Design review: a minibinder for an acetyltransferase from unclassified Candidatus Micrarchaeota

Target sequence: MTSIGKNQRVSASVSFQCKNLSIGDNCVIHDRVTFLGDEITIGDNVWIGQDAVLDGTGGLVIDDNVTIGIRACIFTHAGTKGFMLKKAPVKIGDYAWLMSGVTVNPGVKIGRDARVLNNALVTKDVDEASVASGAPAVVTGRVPEKERLSRVLKPQQS

Starting binder: MRKLGLSEVFLEFLVERLEQIAFMLGIDSYRDMSEEEIREAMRKRGGFLEEVIDDVMEYLRNR

In silico complex, binder last:
Amino acid sequence: MTSIGKNQRVSASVSFQCKNLSIGDNCVIHDRVTFLGDEITIGDNVWIGQDAVLDGTGGLVIDDNVTIGIRACIFTHAGTKGFMLKKAPVKIGDYAWLMSGVTVNPGVKIGRDARVLNNALVTKDVDEASVASGAPAVVTGRVPEKERLSRVLKPQQS
Amino acid sequence: MRKLGLSEVFLEFLVERLEQIAFMLGIDSYRDMSEEEIREAMRKRGGFLEEVIDDVMEYLRNR
Repeated sequence: MTSIGKNQRVSASVSFQCKNLSIGDNCVIHDRVTFLGDEITIGDNVWIGQDAVLDGTGGLVIDDNVTIGIRACIFTHAGTKGFMLKKAPVKIGDYAWLMSGVTVNPGVKIGRDARVLNNALVTKDVDEASVASGAPAVVTGRVPEKERLSRVLKPQQS
Repeated sequence: MRKLGLSEVFLEFLVERLEQIAFMLGIDSYRDMSEEEIREAMRKRGGFLEEVIDDVMEYLRNR
């Protein structure tokens, strides 16, 4: 079942192939974004760039105020090399910013205000307010406090 | 003069987000928008705080 909140901007070219999809308020979902798999929950004020693929087969939770860049891919399952499909959930904390071309592997948690730079391959958790880069991604620093999305965007209660 | 002292790298990321906002409005580039139109779009569609918008506008004037 798909549930979409108010004040959305959803492109007509978005592909809805997820069994249970919940999207909050004030989201922007660009051209050719694909939702697939079983369970995806998306909060309020989430931006998802063109051609992004969001896989909910192992469960995907995206909190409020997250930005997902163009061509980003979030996987929650891996193909089997035998008889078993491996599933592992992904959680993306509020105000996280995944830039263009980022790939997130199953089972990863990305913390609040984290920043994942262009084309990174995230294979391990990224702690709150960390900057992660590369393939495989490594933490290269901290997001300066004044440049965190939680400090740049209006508070939810306003 | 930029009051928050945001880095140029970060300001360029915010300008990229502004271009996406312009595209969603059916406008080829933020360069085709008036300063007031940019501010309104950043405020209403982008959800940015006024002081952040001020810094981006100052950056654009001197870019």

Every structure and binding outcome described here is a computational prediction, not a measurement.

Trial 1. The binder is changed from F to R at position 10, in helix 1, where the ring rests against the target's W97, R115, E147 and V152. What follows for predicted binding is a large impairment relative to the parent, the best design so far. The variant has no reliable bound arrangement and is dropped. The site probably needs a nonpolar ring, and arginine also brings positive charge toward the target's R115.

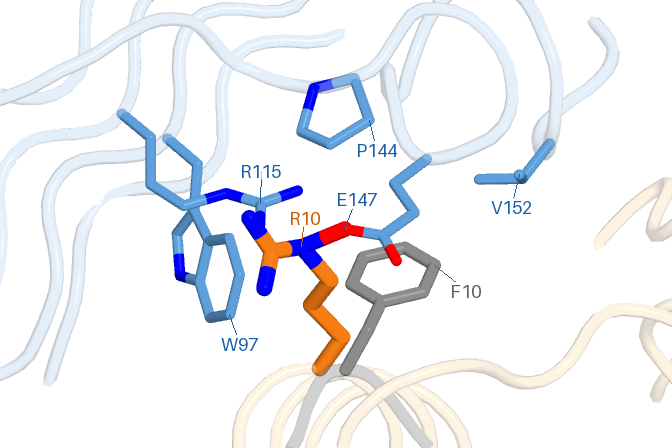
F to R at binder position 10 beside the target's W97, R115, E147 and V152, with the old side chain gray, the new one orange and target residues blue. The close-ups each come from a single predicted structure, whose polar contacts are dashed; the description keeps to bonds found in a majority of the models.

Trial 2. Binding is evaluated for R to L at position 45, in helix 2, where the arginine lies near the like charge of the target's R9. The change is predicted to hurt binding badly and is discarded. No dependable complex emerges. Removing a repulsion might be expected to help, so the contacts do not explain this result.

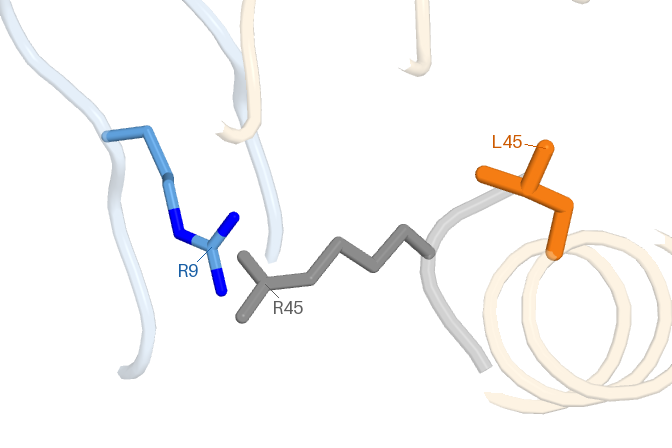
R to L at binder position 45, overlaid on the parent's pose near the target's R9.

Trial 3. This variant carries F to L at position 48, a loop residue lying against the target's V152 and L153. Its computed affinity roughly matches the parent's, and the parent stays. Leucine only grazes the target's V152, L153 and K154, while the binder's F10, F13 and Q20 gain contacts with the target's L149, T67 and H30, respectively. Those gains may offset the looser fit of a smaller hydrophobic side chain.

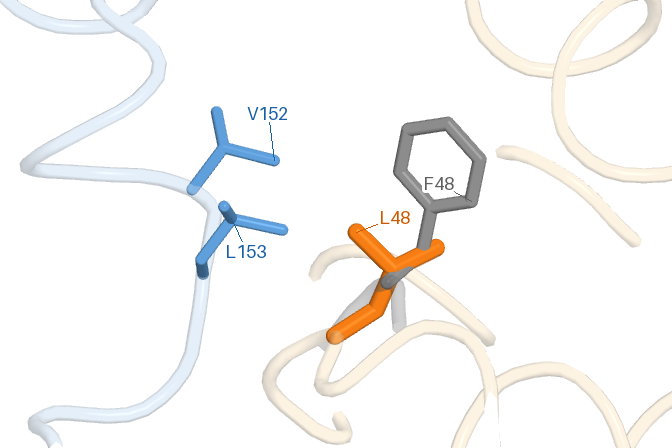
F to L at binder position 48, with the target's V152 and L153.

Trial 4. The loop residue S7 hydrogen-bonds to the target's E147, with both its side chain and its backbone. After S to K at position 7, the predicted affinity is much lower, so serine stays. The binder no longer settles convincingly on the target. Although lysine complements glutamate in charge, it is probably too long and flexible to reproduce serine's close hydrogen bonding.

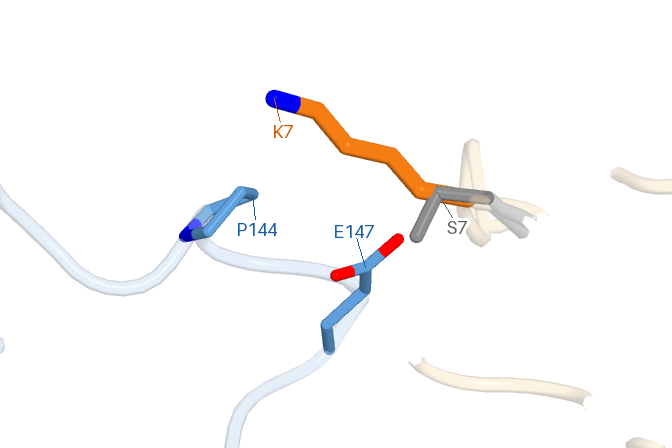
S to K at binder position 7, overlaid on the parent's pose beside the target's P144 and E147.

Trial 5. R to W at position 17 replaces a helix 1 residue that leans on the target's W47 and hydrogen-bonds to its T67. What this does to modelled binding is essentially nothing, and it is not adopted. Tryptophan instead meets the target's L149 and L153, while the binder's M24 loses the target's R9 and its R43 loses a backbone hydrogen bond to the target's K154. New hydrophobic packing seems to balance the losses.

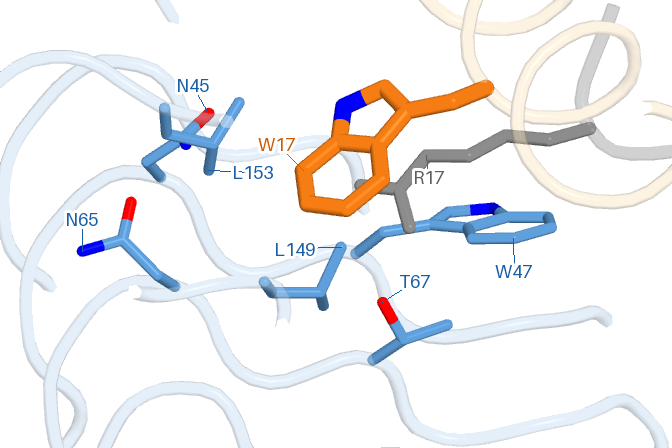
R to W at binder position 17, with the target's W47, T67, L149 and L153.

Trial 6. The binder is changed from F to I at position 13, in helix 1, where the ring contacts the target's W97 and M99. The predicted result is enhanced binding, and this variant becomes the parent. Isoleucine sits against the target's W97 and R115, and the pose shifts. The binder's F10 trades the target's W97 for L149, its E16 reaches W97, and its F23 backbone hydrogen-bonds to the target's R9. The binder's R17 and M24 lose the target's W47 and R9, respectively. The smaller, branched side chain may let the whole helix seat better.

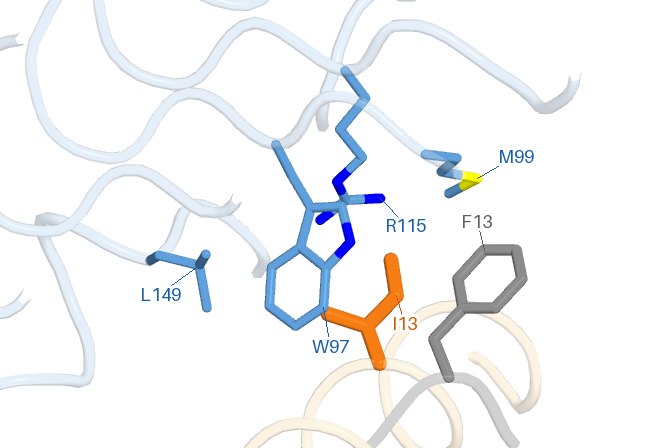
F to I at binder position 13, with the target's W97, M99, R115 and L149.

Trial 7. Binding is evaluated for F to N at position 48, whose ring now rests on the target's L153 alone. The change hurts predicted binding severely and is dropped. No credible bound structure is found. Since leucine is tolerated here in the starting design, the likely problem is a polar amide facing a hydrophobic neighbor, more than the loss of aromaticity.

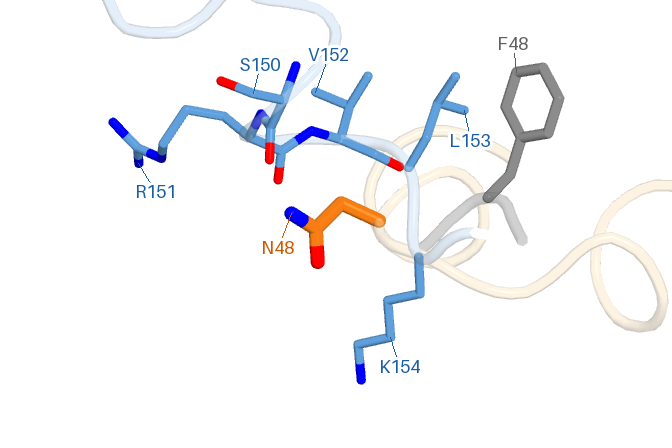
F to N at binder position 48, overlaid on the parent's pose beside the target's V152, L153 and K154.

Trial 8. This variant carries G to S at position 47, where the binder's loop makes a backbone-to-backbone hydrogen bond with the target's K154. Computed affinity falls far below the parent's, so glycine stays. The binder's placement becomes uncertain. Glycine can adopt backbone angles that are costly for other residues, and the loop may need them to pair with the target.

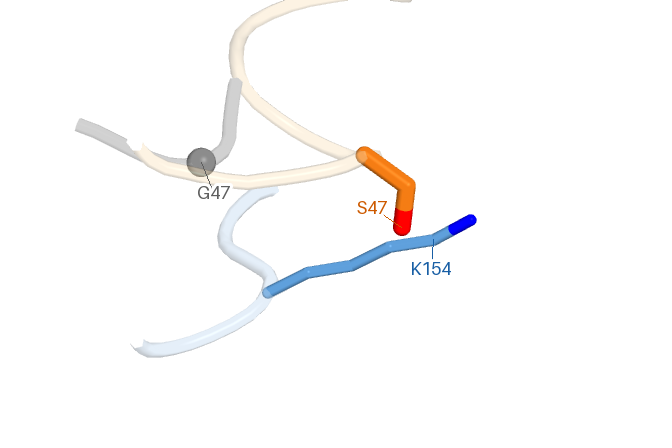
G to S at binder position 47, overlaid on the parent's pose next to the target's K154.

Trial 9. The binder's V9, in helix 1, has no lasting contact with the target. After V to E at position 9, the predicted affinity is higher, and the variant becomes the parent. Glutamate makes no lasting contact either, so the contacts do not account for the gain. It may help indirectly, since glutamate favors helices more than valine does, especially near their N-terminal end.

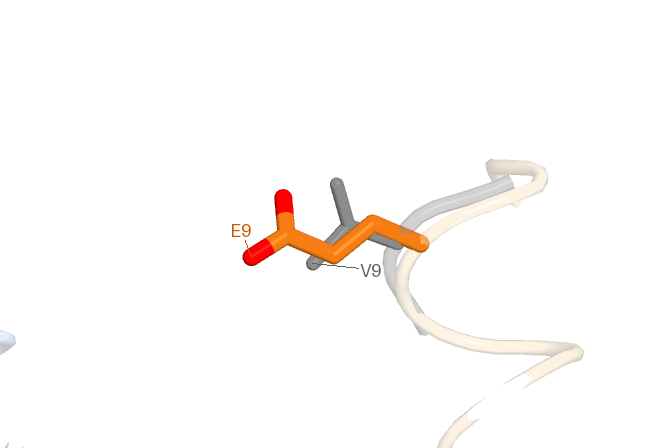
V to E at binder position 9, with no target residue near enough to be drawn.

Trial 10. R to K at position 17 alters a side chain that now lies against the target's L153. Its effect on modelled binding is an improvement, and it is carried forward. Lysine keeps that contact, and the binder's M24 regains the target's R9. A slimmer side chain with the same charge may fit the shifted helix better.

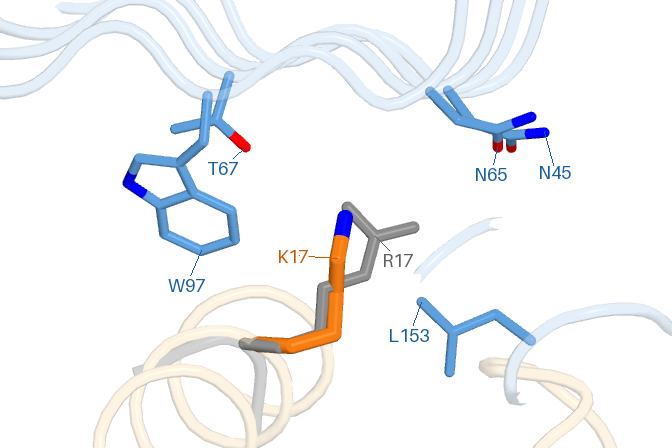
R to K at binder position 17, with the target's N45, N65, T67, W97 and L153.

Trial 11. The binder is changed from V to I at position 52, in helix 3, where valine meets the target's V152. What follows is a large predicted impairment, and valine is kept. Isoleucine holds no consistent target contact. The binder's R45 gains a backbone hydrogen bond with the target's K154, and its F48 picks up the target's R151 and V152. However, the binder's G5 loses its hydrogen bond to the target's K146, and its F10 loses the target's R115 and L149. One extra carbon seems enough to disturb packing elsewhere in the interface.

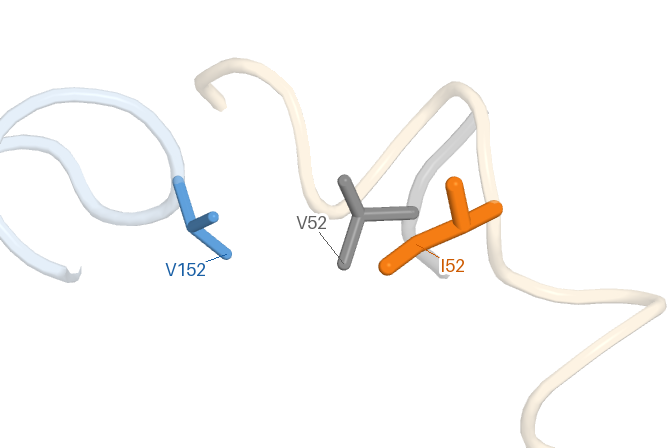
V to I at binder position 52, with the target's V152.

Trial 12. Binding is evaluated for M to N at position 24, in helix 1, where methionine lies across the target's R9, N26 and V28. The change helps predicted binding and gives a new parent. Asparagine still touches the target's V28 and hydrogen-bonds to the backbone of its N7 and C27, while the binder's F10 loses the target's R115. A short amide likely suits these accessible loop backbone groups better than methionine does.

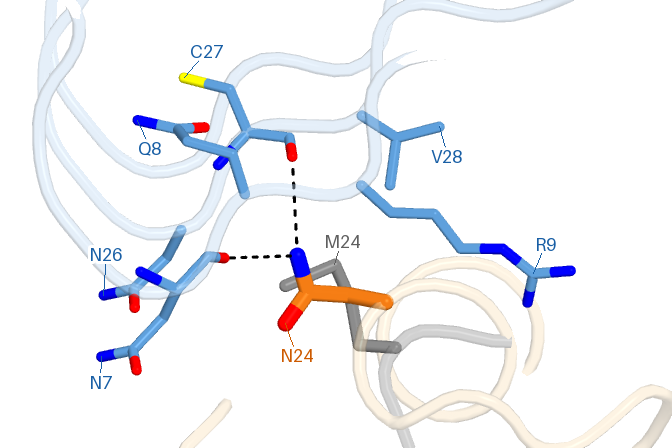
M to N at binder position 24, with the target's N7, R9, N26, C27 and V28.

Trial 13. This variant carries K to L at position 17, where lysine rests on the target's L153. Expected affinity drops sharply relative to the parent, and lysine stays. No trustworthy complex is obtained. Tryptophan is tolerated here in the starting design, so charge alone is an unlikely explanation. Leucine may lack the reach or polar nitrogen that arginine, lysine and tryptophan share.

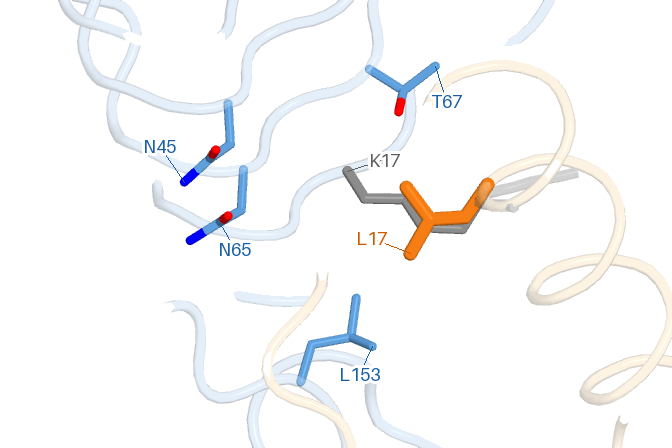
K to L at binder position 17, overlaid on the parent's pose among the target's N45, N65, T67 and L153.

Trial 14. The binder's F10 now nestles against the target's E147, L149 and V152. After F to N at position 10, the computed affinity is far lower, and the change is discarded. As with arginine here, no well-defined bound state remains. Both results suggest that this patch needs a bulky hydrophobic partner.

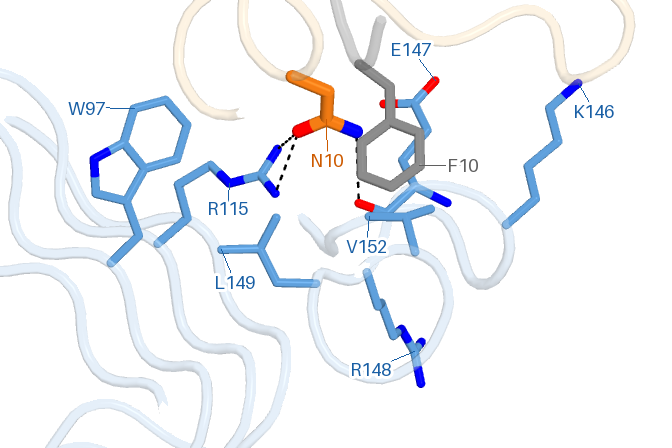
F to N at binder position 10, with the target's W97, R115, E147, L149 and V152.

Trial 15. F to P at position 48 replaces the loop's ring against the target's L153. What this does to predicted binding is reduce it, and phenylalanine stays. Proline still touches the target's L153, but the neighboring binder residue L49 stops packing against the target's V152. Proline's constrained backbone probably reshapes the loop, even though its side chain is nonpolar.

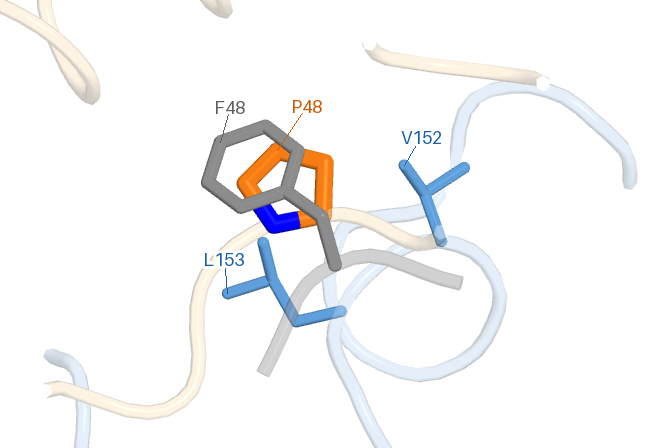
F to P at binder position 48, with the target's V152 and L153.

Trial 16. The binder is changed from L to E at position 6, a loop residue that only brushes the target's K146 and E147. The modelled consequence is a large impairment, and leucine is retained. Glutamate grazes just the target's E147, and the binder's G5 loses its backbone hydrogen bond to the target's K146. Repulsion between the glutamates may displace the loop, or leucine may be needed to hold its shape.

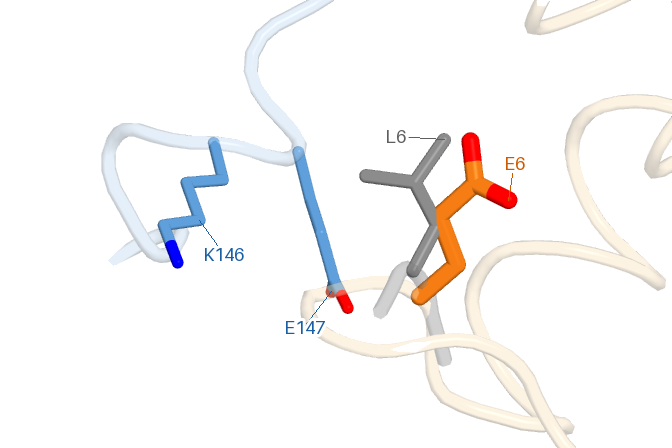
L to E at binder position 6, with the target's K146 and E147.

Trial 17. Binding is evaluated for S to R at position 7, where serine still hydrogen-bonds to the target's E147. The change is predicted to hurt binding greatly and is dropped. The binder again lacks a convincing placement. Together with the lysine result, this suggests that a long positive side chain cannot replace serine's short-range geometry.

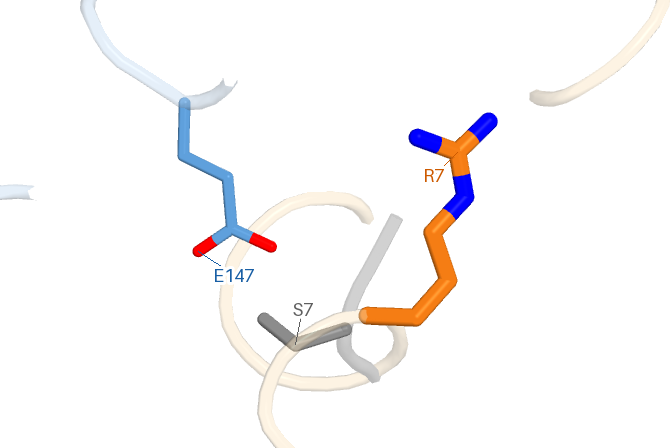
S to R at binder position 7, overlaid on the parent's pose next to the target's E147.

The best design overall comes from trial 12 and combines V to E at position 9, F to I at position 13, R to K at position 17 and M to N at position 24. It is predicted to bind far better than the starting binder, with a confidently modelled interface.

Final binder: MRKLGLSEEFLEILVEKLEQIAFNLGIDSYRDMSEEEIREAMRKRGGFLEEVIDDVMEYLRNR

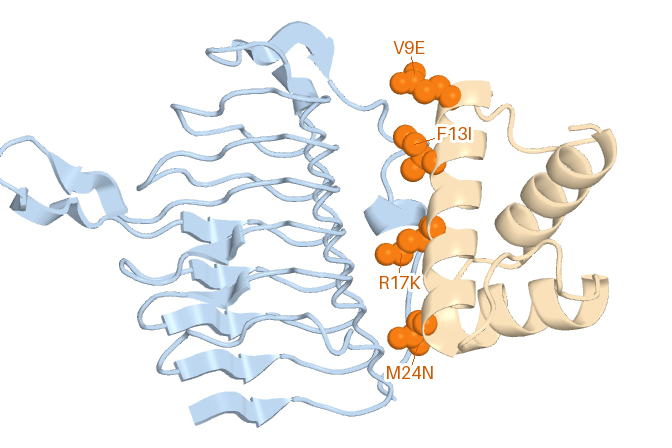
The whole final complex, with the target pale blue, the binder pale orange and side chains that differ from the start as orange spheres.

The predictions favor a binder that holds the target's stretch from K146 to K154 with both hydrogen bonds and nonpolar packing. The binder's G5 and small, polar S7 bond to the target's K146 and E147, while the backbones of its G47 and L49 pair with the target's K154 and V152. Around the target's L149, V152 and L153, the favored binder residues are a bulky F10, a hydrophobic F or L at position 48, L49 and a compact V52.

Along helix 1, the predictions favor a branched I13 against the target's W97 and R115, a long K17 against its L153, a short amide at position 24 for its N7 and C27 backbone, and glutamate at position 9, outside the interface. The binder's E16, Q20 and F23 also contribute contacts, around the target's W97, W47, T67 and R9, but are not varied here.

They disfavor polar replacements at binder positions 10 and 48, long positive side chains at 7, glutamate at 6, leucine at 17 or 45, proline at 48, and even small increases in bulk at 47 or 52.